# Nanobody recognition of the (S)-ureidoglycine aminohydrolase cupin domain

The target was the (S)-ureidoglycine aminohydrolase cupin domain-containing protein from Bacteria, and the binder was a nanobody. Residues are numbered sequentially along each chain shown.

Target sequence: MPPPPIVVSRIETTELAAAPITPGWIVAGAPVARAAELSRSADGTAVSLVWDCTAGTFDWHFGVDETVHILDGEVEVSCAGVAPRRLRPGDVALFRAGTTARWHVPRYVRKLAFCRHALPQPMGFVLRAVNRLKGLVRGNPAGMPTPQRG

Starting nanobody, the first template: QVQLVETGGGLVQAGGSLRLSCAASGSTFLIFGMGWFRQAPGKEREFVATIFVRSGKAYYADSVKGRFTISRDNGKNMVYLQMHSLKPEDTAIYYCAASLFNFGTSPRFFDYWGQGTQVTVSS

Co-folded model of the target and the binder:
């Protein structure tokens, strides 16, 4: 069966389920995390989710690119070579695949997140090459370069 | 898209050892983590161990820490659960599972599951 073309969720009415943080990632406290998946791309490579967590400190090992939009509360995030930053409602942050970031939740945080598997470098190059060729074939105006995305 | 097949279950005396294997096939390049869960009669499926494919790091439930070891054969898409010092309370159906994203250790966030293999520990 083909997936529905449009998937709609309302965050305020979405029920969150227990999402215990991986053992060994917790640094301090007893943070209690919950999550709900809101959508998933048909090929399984991307998801959107809502997540919340109570007070605690943990190291999150990101295996995929994750864009985080803080909805409520706050969290302080840091990683090697990057000064700690406080994220508050309205802030958006990208955590790149391969990053280990320390999350310090002083009381509570809720986020909307979009998680995406990064393309392997050769696939990203192929996609950019195809877009470049489409620009040449379709006759972009002189002096206006084809947008590049990687 | 991903198929998981467990082997290695069986009957073993308390204090004994057993090694479970899980073979993954299909679209395995998207797997973020693989792990083992177990379900005893009348109980909910519970987390046992996970290994993250890229880092190779392993994590364990407190009830099995120091007794069980999860490992991975990079070249063969195989994950193993080596169980030592088995106790009657380890009796359960053991399931291999794979996740495309890490949302913690709840079974609801694992995307693919094997059929399960029975482990029975006699006293």
């Amino acid at each position: 069966m083909p997936p529905p073309p449009i998937v709609v969720s309302r965050i305020e009415t979405t029920e969150l389920a227990a999402a215990p943080i991986t053992p060994g990632w917790i640094v301090a406290g007893a943070p209690v995390a919950r999550a709900a998946e809101l959508s998933r791309s048909a090929d399984g490579t991307a998801v959107s989710l809502v997540w919340d967590c109570t007070a605690g400190t943990f190291d999150w090992h990101f295996g995929v690119d994750e864009t985080v939009h803080i909805l409520d509360g706050e969290v302080e995030v840091s990683c090697a070579g990057v000064a700690p930053r406080r994220l508050r409602p309205g802030d958006v942050a990208l955590f790149r695949a391969g990053t280990t970031a320390r999350w310090h939740v002083p009381r509570y945080v809720r986020k909307l997140a979009f998680c995406r598997h990064a393309l392997p470098q050769p696939m990203g190059f192929v996609l950019r090459a195809v877009n470049r060729l489409k620009g040449l074939v379709r006759g972009n105006p002189a002096g206006m370069p084809t947008p590049q995305r990687g | 898209q991903v198929q998981l097949v467990e082997t290695g279950g069986g009957l073993v005396q308390a204090g004994g050892s057993l090694r479970l294997s899980c073979a993954a096939s299909g679209s395995t390049f998207l797997i973020f983590g693989m792990g083992w869960f177990r379900q005893a009669p009348g109980k909910e499926r519970e987390f046992v161990a996970t290994i993250f494919v890229r880092s190779g790091k392993a994590y364990y439930a407190d009830s099995v820490k120091g007794r069980f070891t999860i490992s991975r054969d990079n070249g063969k898409n195989m994950v193993y659960l080596q169980m030592h010092s088995l106790k009657p309370e380890d009796t359960a159906i053991y399931y291999c599972a794979a996740s495309l994203f890490n949302f913690g250790t709840s079974p609801r966030f694992f995307d693919y599951w094997g059929q399960g293999t029975q482990v029975t520990v006699s006293s």

Both the complexes and the binding outcomes described here were computed from models, and none was measured.

## The base of CDR3: position 109

The first candidate carried the mutation F109Q, near the end of CDR3. The F109Q mutant was predicted to bind the target less avidly than the template. In the template, F109 packed against A19 and A35 of the target. Q109 kept the A19 contact, lost A35, and formed a side-chain hydrogen bond to the backbone of P20. Nearby, the binder's F103 gave up its packing on V47. Replacing an aromatic ring with a polar amide probably cost hydrophobic contact that the new hydrogen bond did not repay. The starting design remained the template.

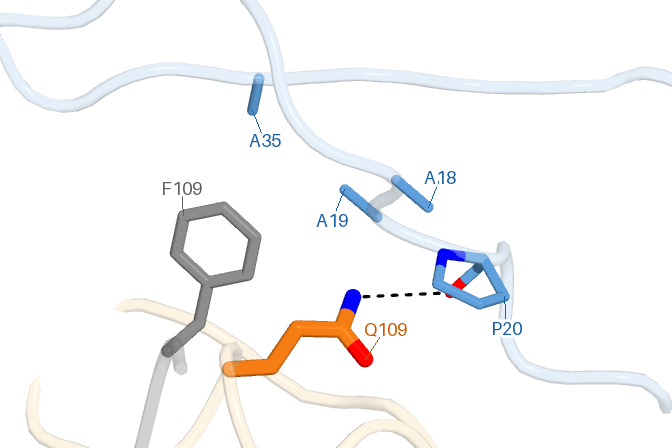
Close-up of F109Q, with the old side chain in gray, the new one in orange and target residues A18, A19, P20 and A35 in blue. These views use one predicted model apiece and draw its polar contacts as dashes; the discussion ignores those that don't recur across predictions.

## CDR2 against W25: position 59

The next candidate, Y59R, altered a CDR2 residue. The mutation was predicted to impair binding, and the expected loss was large. Y59 of the template packed on T22, G24 and W25 of the target and also hydrogen-bonded to W25. With arginine, the model did not settle on a dependable placement, so no new contacts can be set against the old ones. A plausible reason is that a long, charged side chain was a poor substitute for an aromatic one beside W25. The template was unchanged.

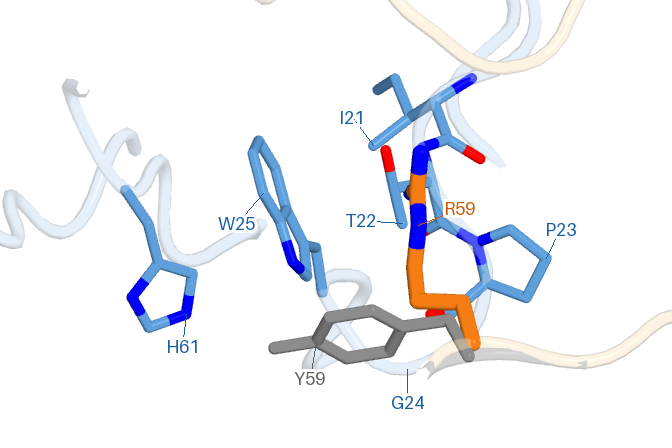
Close-up of Y59R laid onto the earlier design's pose, with target residues I21, T22, P23, G24, W25 and H61.

Y59F/N102D paired a second mutation at this CDR2 position with one in CDR3. Its interface was predicted to be worse than that of the template. F59 still packed on T22 and W25 but lost the contact with G24 and the hydrogen bond to W25. D102, like N102 before it, packed on W25, while the binder's F101 gained a contact with G44. Phenylalanine lacks tyrosine's hydroxyl, which may explain the missing hydrogen bond. Because the two mutations were made together, the predicted loss cannot be assigned to either one. The starting design stayed in place.

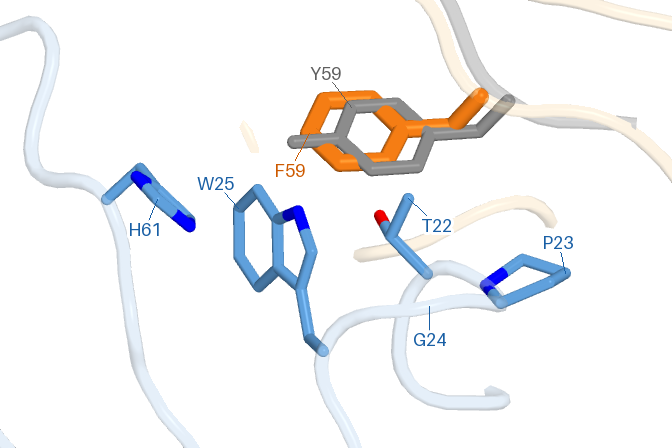
Close-up of Y59F from the Y59F/N102D candidate, with target residues T22, P23, G24, W25 and H61.

## The CDR3 flank: positions 102 to 108

G104A/S106T enlarged two small CDR3 residues on either side of T105. This double mutant was expected to bind the target less avidly than the template. G104 had only grazed P20 and T22, and S106 had only grazed A18 and P20. After the change, A104 packed on A19 and P20, and T106 packed on P20. The binder's L30 also gained a backbone hydrogen bond to H117, but the backbone-to-backbone hydrogen bond between T105 and P20 disappeared. The added bulk may have disturbed that pairing, although the model does not show which mutation was responsible. The template was retained.

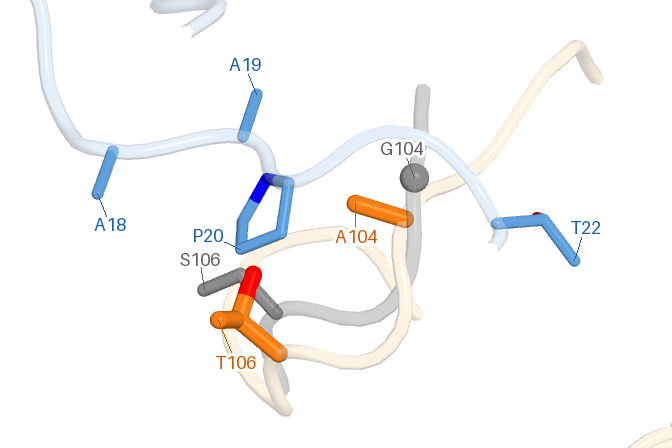
Close-up of G104A/S106T, with target residues A18, A19, P20 and T22.

In N102M/R108Y, both mutations again lay in CDR3. Together they were predicted to impair binding. N102 had packed on W25, whereas M102 made only marginal contact with it. R108 had packed on A17; Y108 instead packed on A36, and its side chain hydrogen-bonded to the backbone of E37. The hydrogen bond between the binder's Y59 and W25 was also lost. The prediction may reflect the weakened contacts around W25 outweighing the new ones near E37, but the pairing leaves the separate effects unresolved. The template did not change.

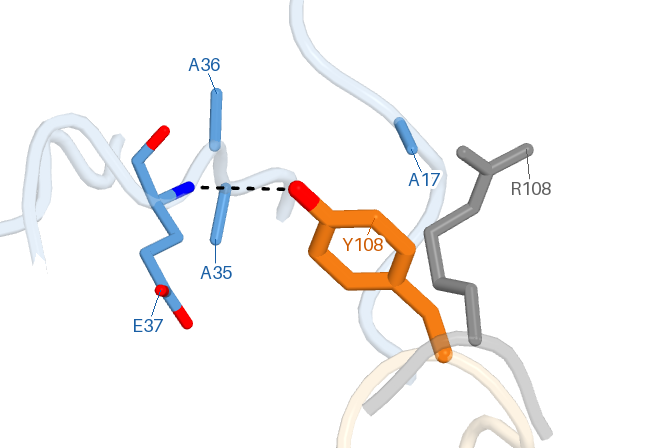
Close-up of R108Y from the N102M/R108Y candidate, with target residues A17, A35, A36 and E37.

## CDR2 and CDR1: positions 59 and 32

Y59L returned to the CDR2 position facing W25. The interface of this candidate was predicted to be far worse than that of the template. The tyrosine had combined packing on T22, G24 and W25 with a hydrogen bond to W25. The leucine model gave no trustworthy arrangement, so its contacts cannot be interpreted. Leucine is hydrophobic but has neither an aromatic ring nor a hydroxyl, and the absence of both is a reasonable explanation for the predicted loss. The starting design was kept.

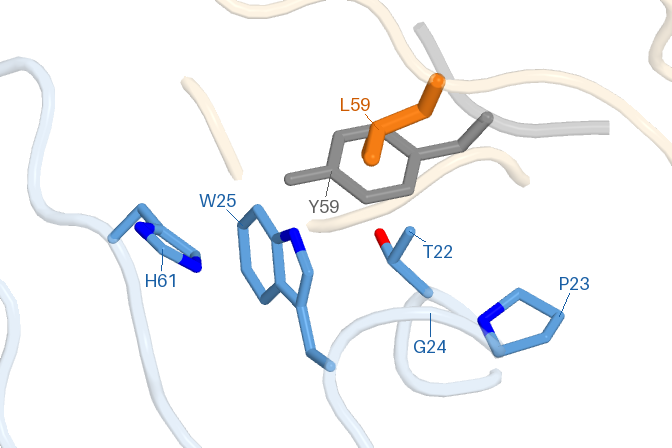
Close-up of Y59L, with target residues T22, P23, G24, W25 and H61.

F32N changed a CDR1 residue. The F32N mutant was predicted to bind the target more avidly than the template. F32 had packed on G63 of the target, while N32 scarcely met that glycine. Elsewhere, the binder's L30 gained a backbone hydrogen bond to H117. The phenylalanine had only a single glycine to pack against, so exchanging it for a smaller, polar residue probably sacrificed little. F32N was carried forward, and the design containing it became the new template.

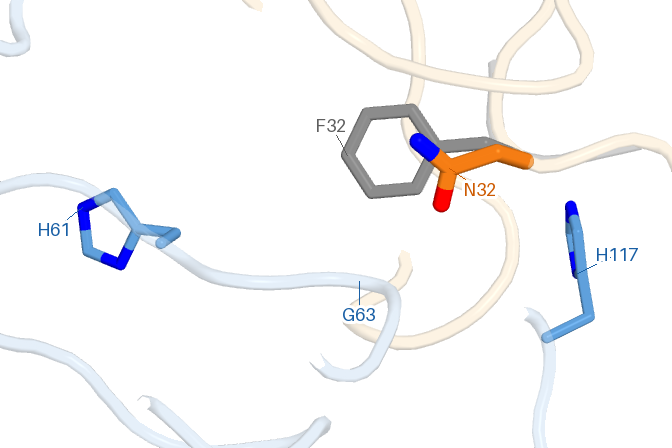
Close-up of F32N, with target residues H61, G63 and H117.

## The CDR3 core: positions 103, 111, 102 and 30

F103L was made in the new template, at a CDR3 residue that packed on V47, L49 and C115. The mutation was predicted to impair binding severely. L103 only skimmed those three residues, along with W60 and E66. Other contacts also lapsed: the hydrogen bond from the L30 backbone to H117, the packing of F52 on T22 and that of F101 on R40. Leucine is smaller than phenylalanine and may have filled the hydrophobic site poorly. The F32N design remained the template.

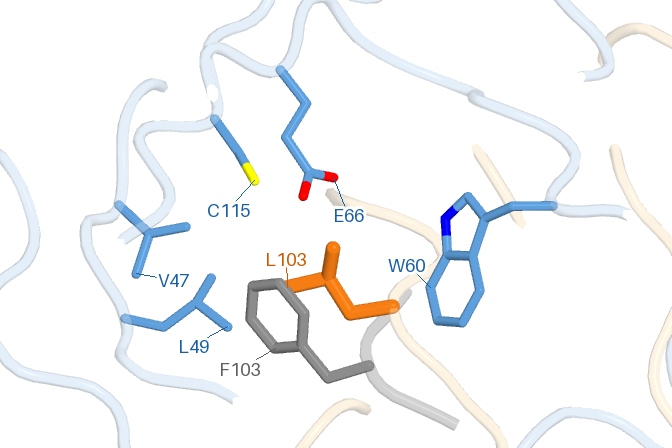
Close-up of F103L, with target residues V47, L49, W60, E66 and C115.

D111Q removed a negative charge near the end of CDR3. The resulting interface was predicted to be far worse than the template's. D111 had formed a salt bridge with R40 of the target; Q111 packed on R40 but could not reproduce the charge pairing. The binder's N102 gained packing on W25, while F101 lost its contact with R40. Glutamine is polar but neutral, so the missing salt bridge is the likeliest explanation for the predicted loss. The mutation was not carried forward.

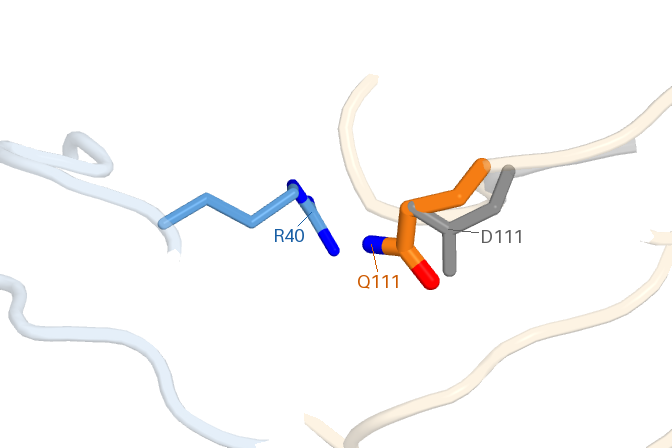
Close-up of D111Q, with target residue R40.

F103G took the same core position down to a residue with no side chain. This mutant was expected to bind the target far less avidly than the template. The phenylalanine had covered V47, L49 and C115, but the glycine model had no reliable pose from which to read replacement contacts. Glycine cannot supply side-chain packing, which probably left this hydrophobic patch without its partner. The template stood.

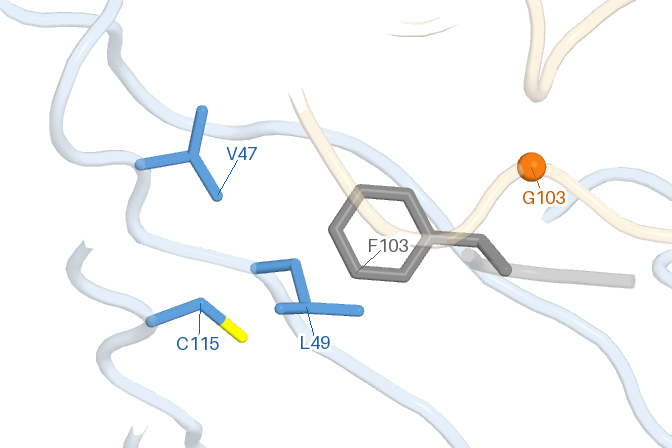
Close-up of F103G laid onto the earlier design's pose, with target residues V47, L49 and C115.

N102I placed a branched hydrophobic residue in CDR3. It was predicted to impair binding by a wide margin. In the current template, N102 made only light contact with T22, W25 and W60. I102 packed more definitely on W25, yet three contacts elsewhere were lost: the L30 backbone hydrogen bond to H117, F47 on P23, and F101 on R40. The gain at W25 therefore does not account for the result; the losses elsewhere are consistent with it, but their cause is unclear. The template was left as it was.

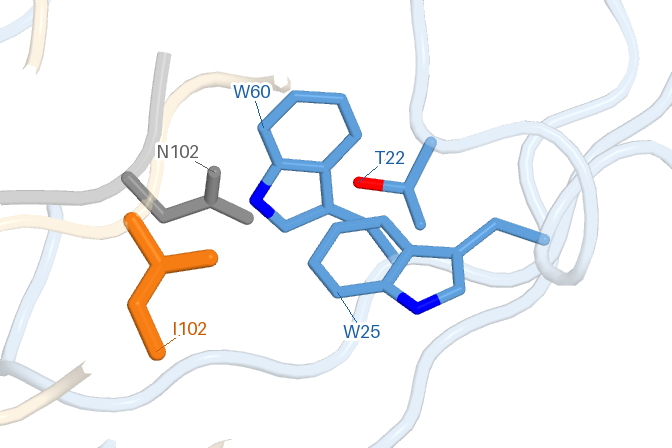
Close-up of N102I, with target residues T22, W25 and W60.

L30F/F103L joined a CDR1 mutation to a leucine at position 103. Its interface was predicted to be far worse than that of the template. F30 preserved the contacts of L30, packing on T45 and H117 and keeping the backbone hydrogen bond to H117. L103 packed on C115 but no longer on V47 or L49. F52 lost T22, Y59 lost its hydrogen bond to W25, and F101 lost R40. The reduced packing of the smaller L103 may have contributed, but the effect of L30F was not isolated. Neither mutation was retained.

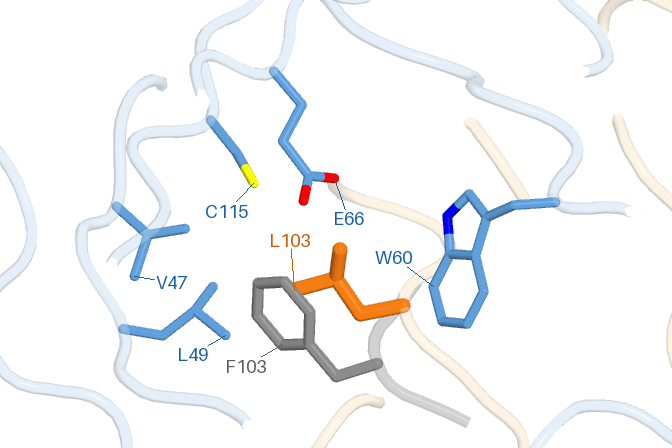
Close-up of F103L from the L30F/F103L candidate, with target residues V47, L49, W60, E66 and C115.

F103S replaced the core aromatic residue with a small polar one. The F103S mutant was predicted to bind the target much less avidly than the template. S103 had no lasting contact with the target, in place of the former packing on V47, L49 and C115. N32 gained packing on G63, but F47 lost P23 and T105 lost its backbone pairing with P20. Serine was probably too small and too polar for this hydrophobic site. The F32N design still served as the template.

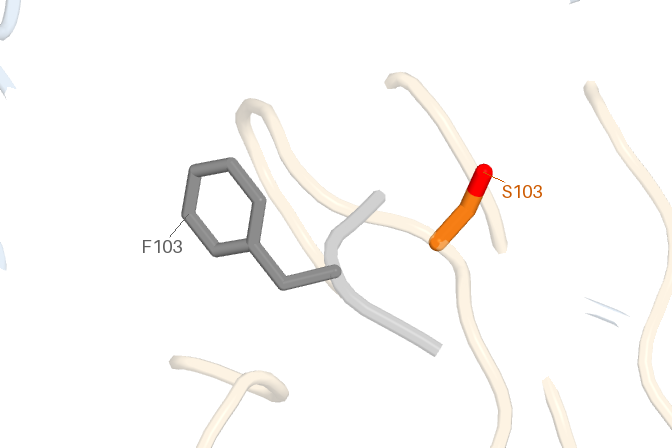
Close-up of F103S, with the old binder laid onto the new pose and no target residue close enough to be drawn.

N102D/F103M changed two neighboring CDR3 residues at once. Together, the mutations were predicted to improve binding. D102 packed on W25, where N102 had made only light contact. M103 retained the packing on V47 and L49 but not that on C115. Methionine is hydrophobic and long enough to cover much of the site, which may be why it served here. The predicted gain belongs to the pair, since neither mutation was tested alone. Both were carried forward, giving a new template with N32, D102 and M103.

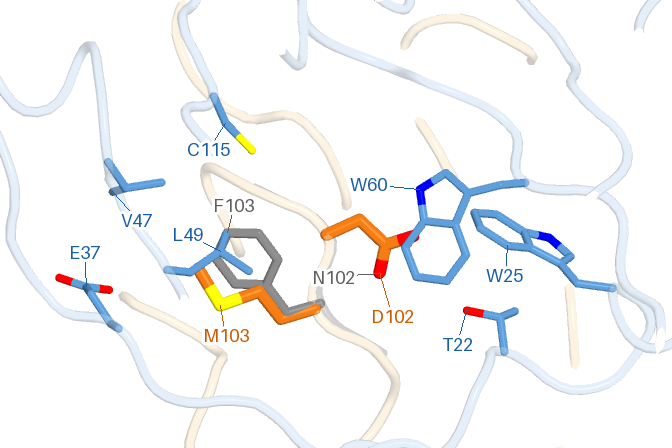
Close-up of N102D/F103M, with target residues T22, W25, E37, V47, L49, W60 and C115.

## The CDR2 edge and the CDR3 base: positions 57, 109 and 108

K57A shortened a charged CDR2 side chain. The interface of this candidate was predicted to be about equal to that of the template. Neither K57 nor A57 made a steady contact with the target, and no other contact changed. Removing a positive charge that had no partner was therefore unlikely to matter much. The mutation was not adopted, and the template kept K57.

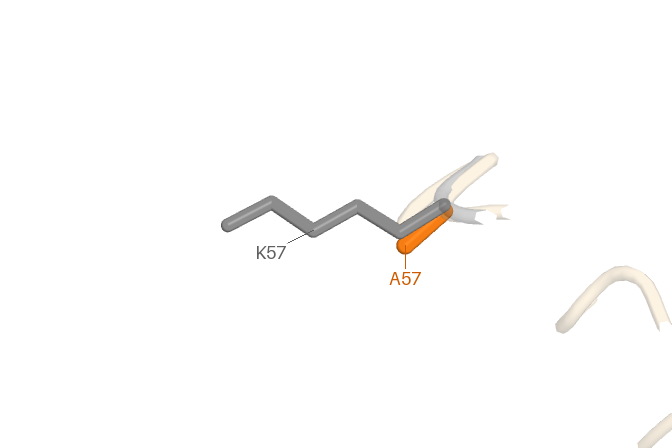
Close-up of K57A, with no target residue close enough to be drawn.

F109I tested a branched aliphatic residue at the base of CDR3. It was expected to bind the target far less avidly than the template. F109 had packed on A19 and A35, whereas I109 held no steady contact with the target. N32 did gain packing on G63. Isoleucine is hydrophobic but smaller than phenylalanine and not aromatic, so it probably could not cover the two alanines in the same way. F109 was retained.

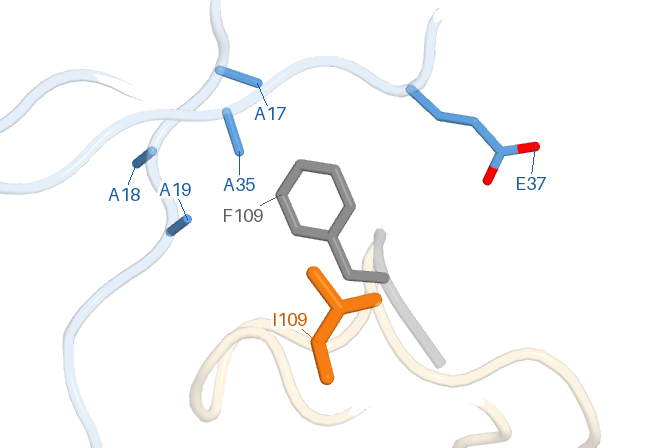
Close-up of F109I, with target residues A17, A18, A19, A35 and E37.

F109M put a longer, flexible hydrophobic residue at the same position. It was predicted to impair binding, again with a large loss. M109 packed on A19 and P20 but not on A35, and the framework residue F47 lost its contact with P23. Methionine lacks the flat aromatic ring of phenylalanine, which may have mattered here even though some packing survived. The template still carried F109.

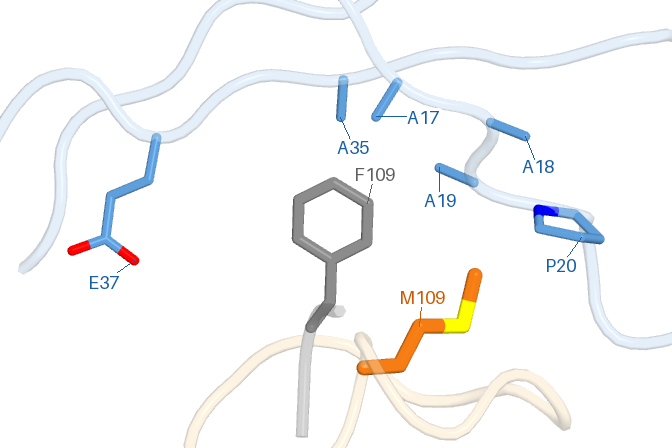
Close-up of F109M, with target residues A17, A18, A19, P20, A35 and E37.

R108K exchanged one positively charged CDR3 residue for another. Its interface was predicted to be roughly equal to that of the template. K108 packed on A17 just as R108 had, and no other contact changed. The retained charge and similar length offer a simple explanation for the negligible predicted effect. The mutation was not carried forward.

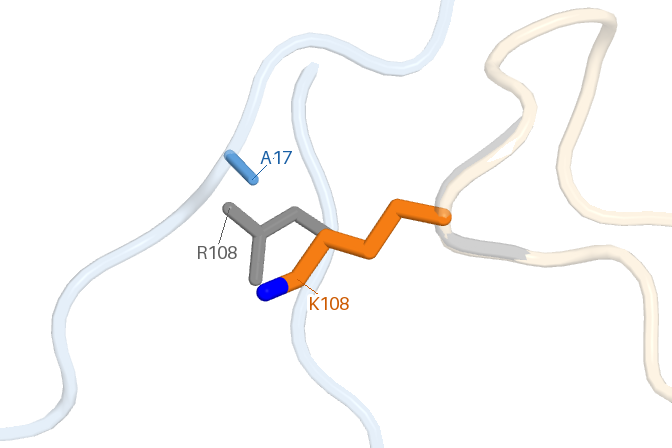
Close-up of R108K, with target residue A17.

## The resulting design

The best design overall was the N102D/F103M template, which differed from the starting nanobody by F32N, N102D and F103M. It was predicted to bind far better than the starting design, and its modeled interface was confident.

Final sequence: QVQLVETGGGLVQAGGSLRLSCAASGSTFLINGMGWFRQAPGKEREFVATIFVRSGKAYYADSVKGRFTISRDNGKNMVYLQMHSLKPEDTAIYYCAASLFDMGTSPRFFDYWGQGTQVTVSS

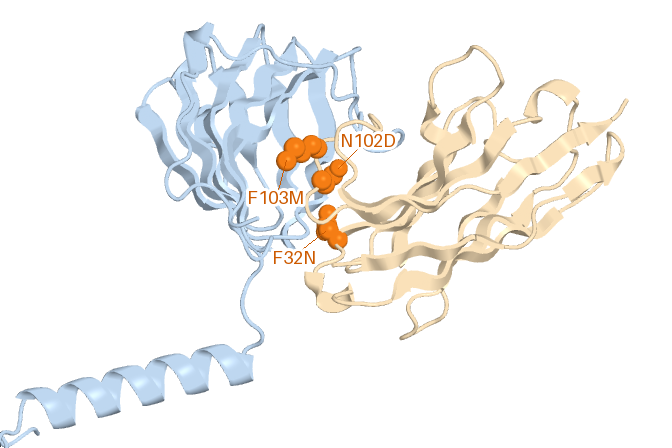
The whole final complex, with the target in pale blue, the binder in pale orange and the side chains that differ from the start shown as orange spheres.

## What this target wants from a binder

The predictions favored a nanobody whose CDR3 supplied a hydrophobic core flanked by an acidic anchor. At position 103, the side chain needed enough hydrophobic bulk to cover V47 and L49. Phenylalanine served, and methionine was accepted alongside D102, whereas leucine, serine and glycine were all predicted to be much poorer. At position 109, phenylalanine was preferred over glutamine, isoleucine and methionine, which argues for keeping an aromatic residue against A19 and A35. At position 111, an aspartate paired with R40 was favored, and neutral glutamine was not an adequate substitute in the models.

In CDR2, tyrosine at position 59 was the choice the predictions favored. It combined packing around T22 and W25 with a hydrogen bond to W25, and arginine and leucine were both strongly disfavored. The evidence against phenylalanine is weaker, because it was tested only together with N102D.

Position 102 appeared to suit a small polar or acidic residue near W25. Isoleucine was predicted to be harmful, but aspartate appeared in one losing pair and one winning pair, so its own contribution remains open. In CDR1, asparagine was favored over phenylalanine at position 32, where there was little to pack against beyond G63.

Some positions were more tolerant. Lysine could replace arginine at 108 with little predicted effect, and K57 appeared dispensable. The predictions advise against shrinking the CDR3 core, neutralizing the partner of R40, or giving up the aromatic residues at 59 and 109. They also urge caution in adding bulk beside T105, whose backbone pairing with P20 was lost when both of its neighbors were enlarged.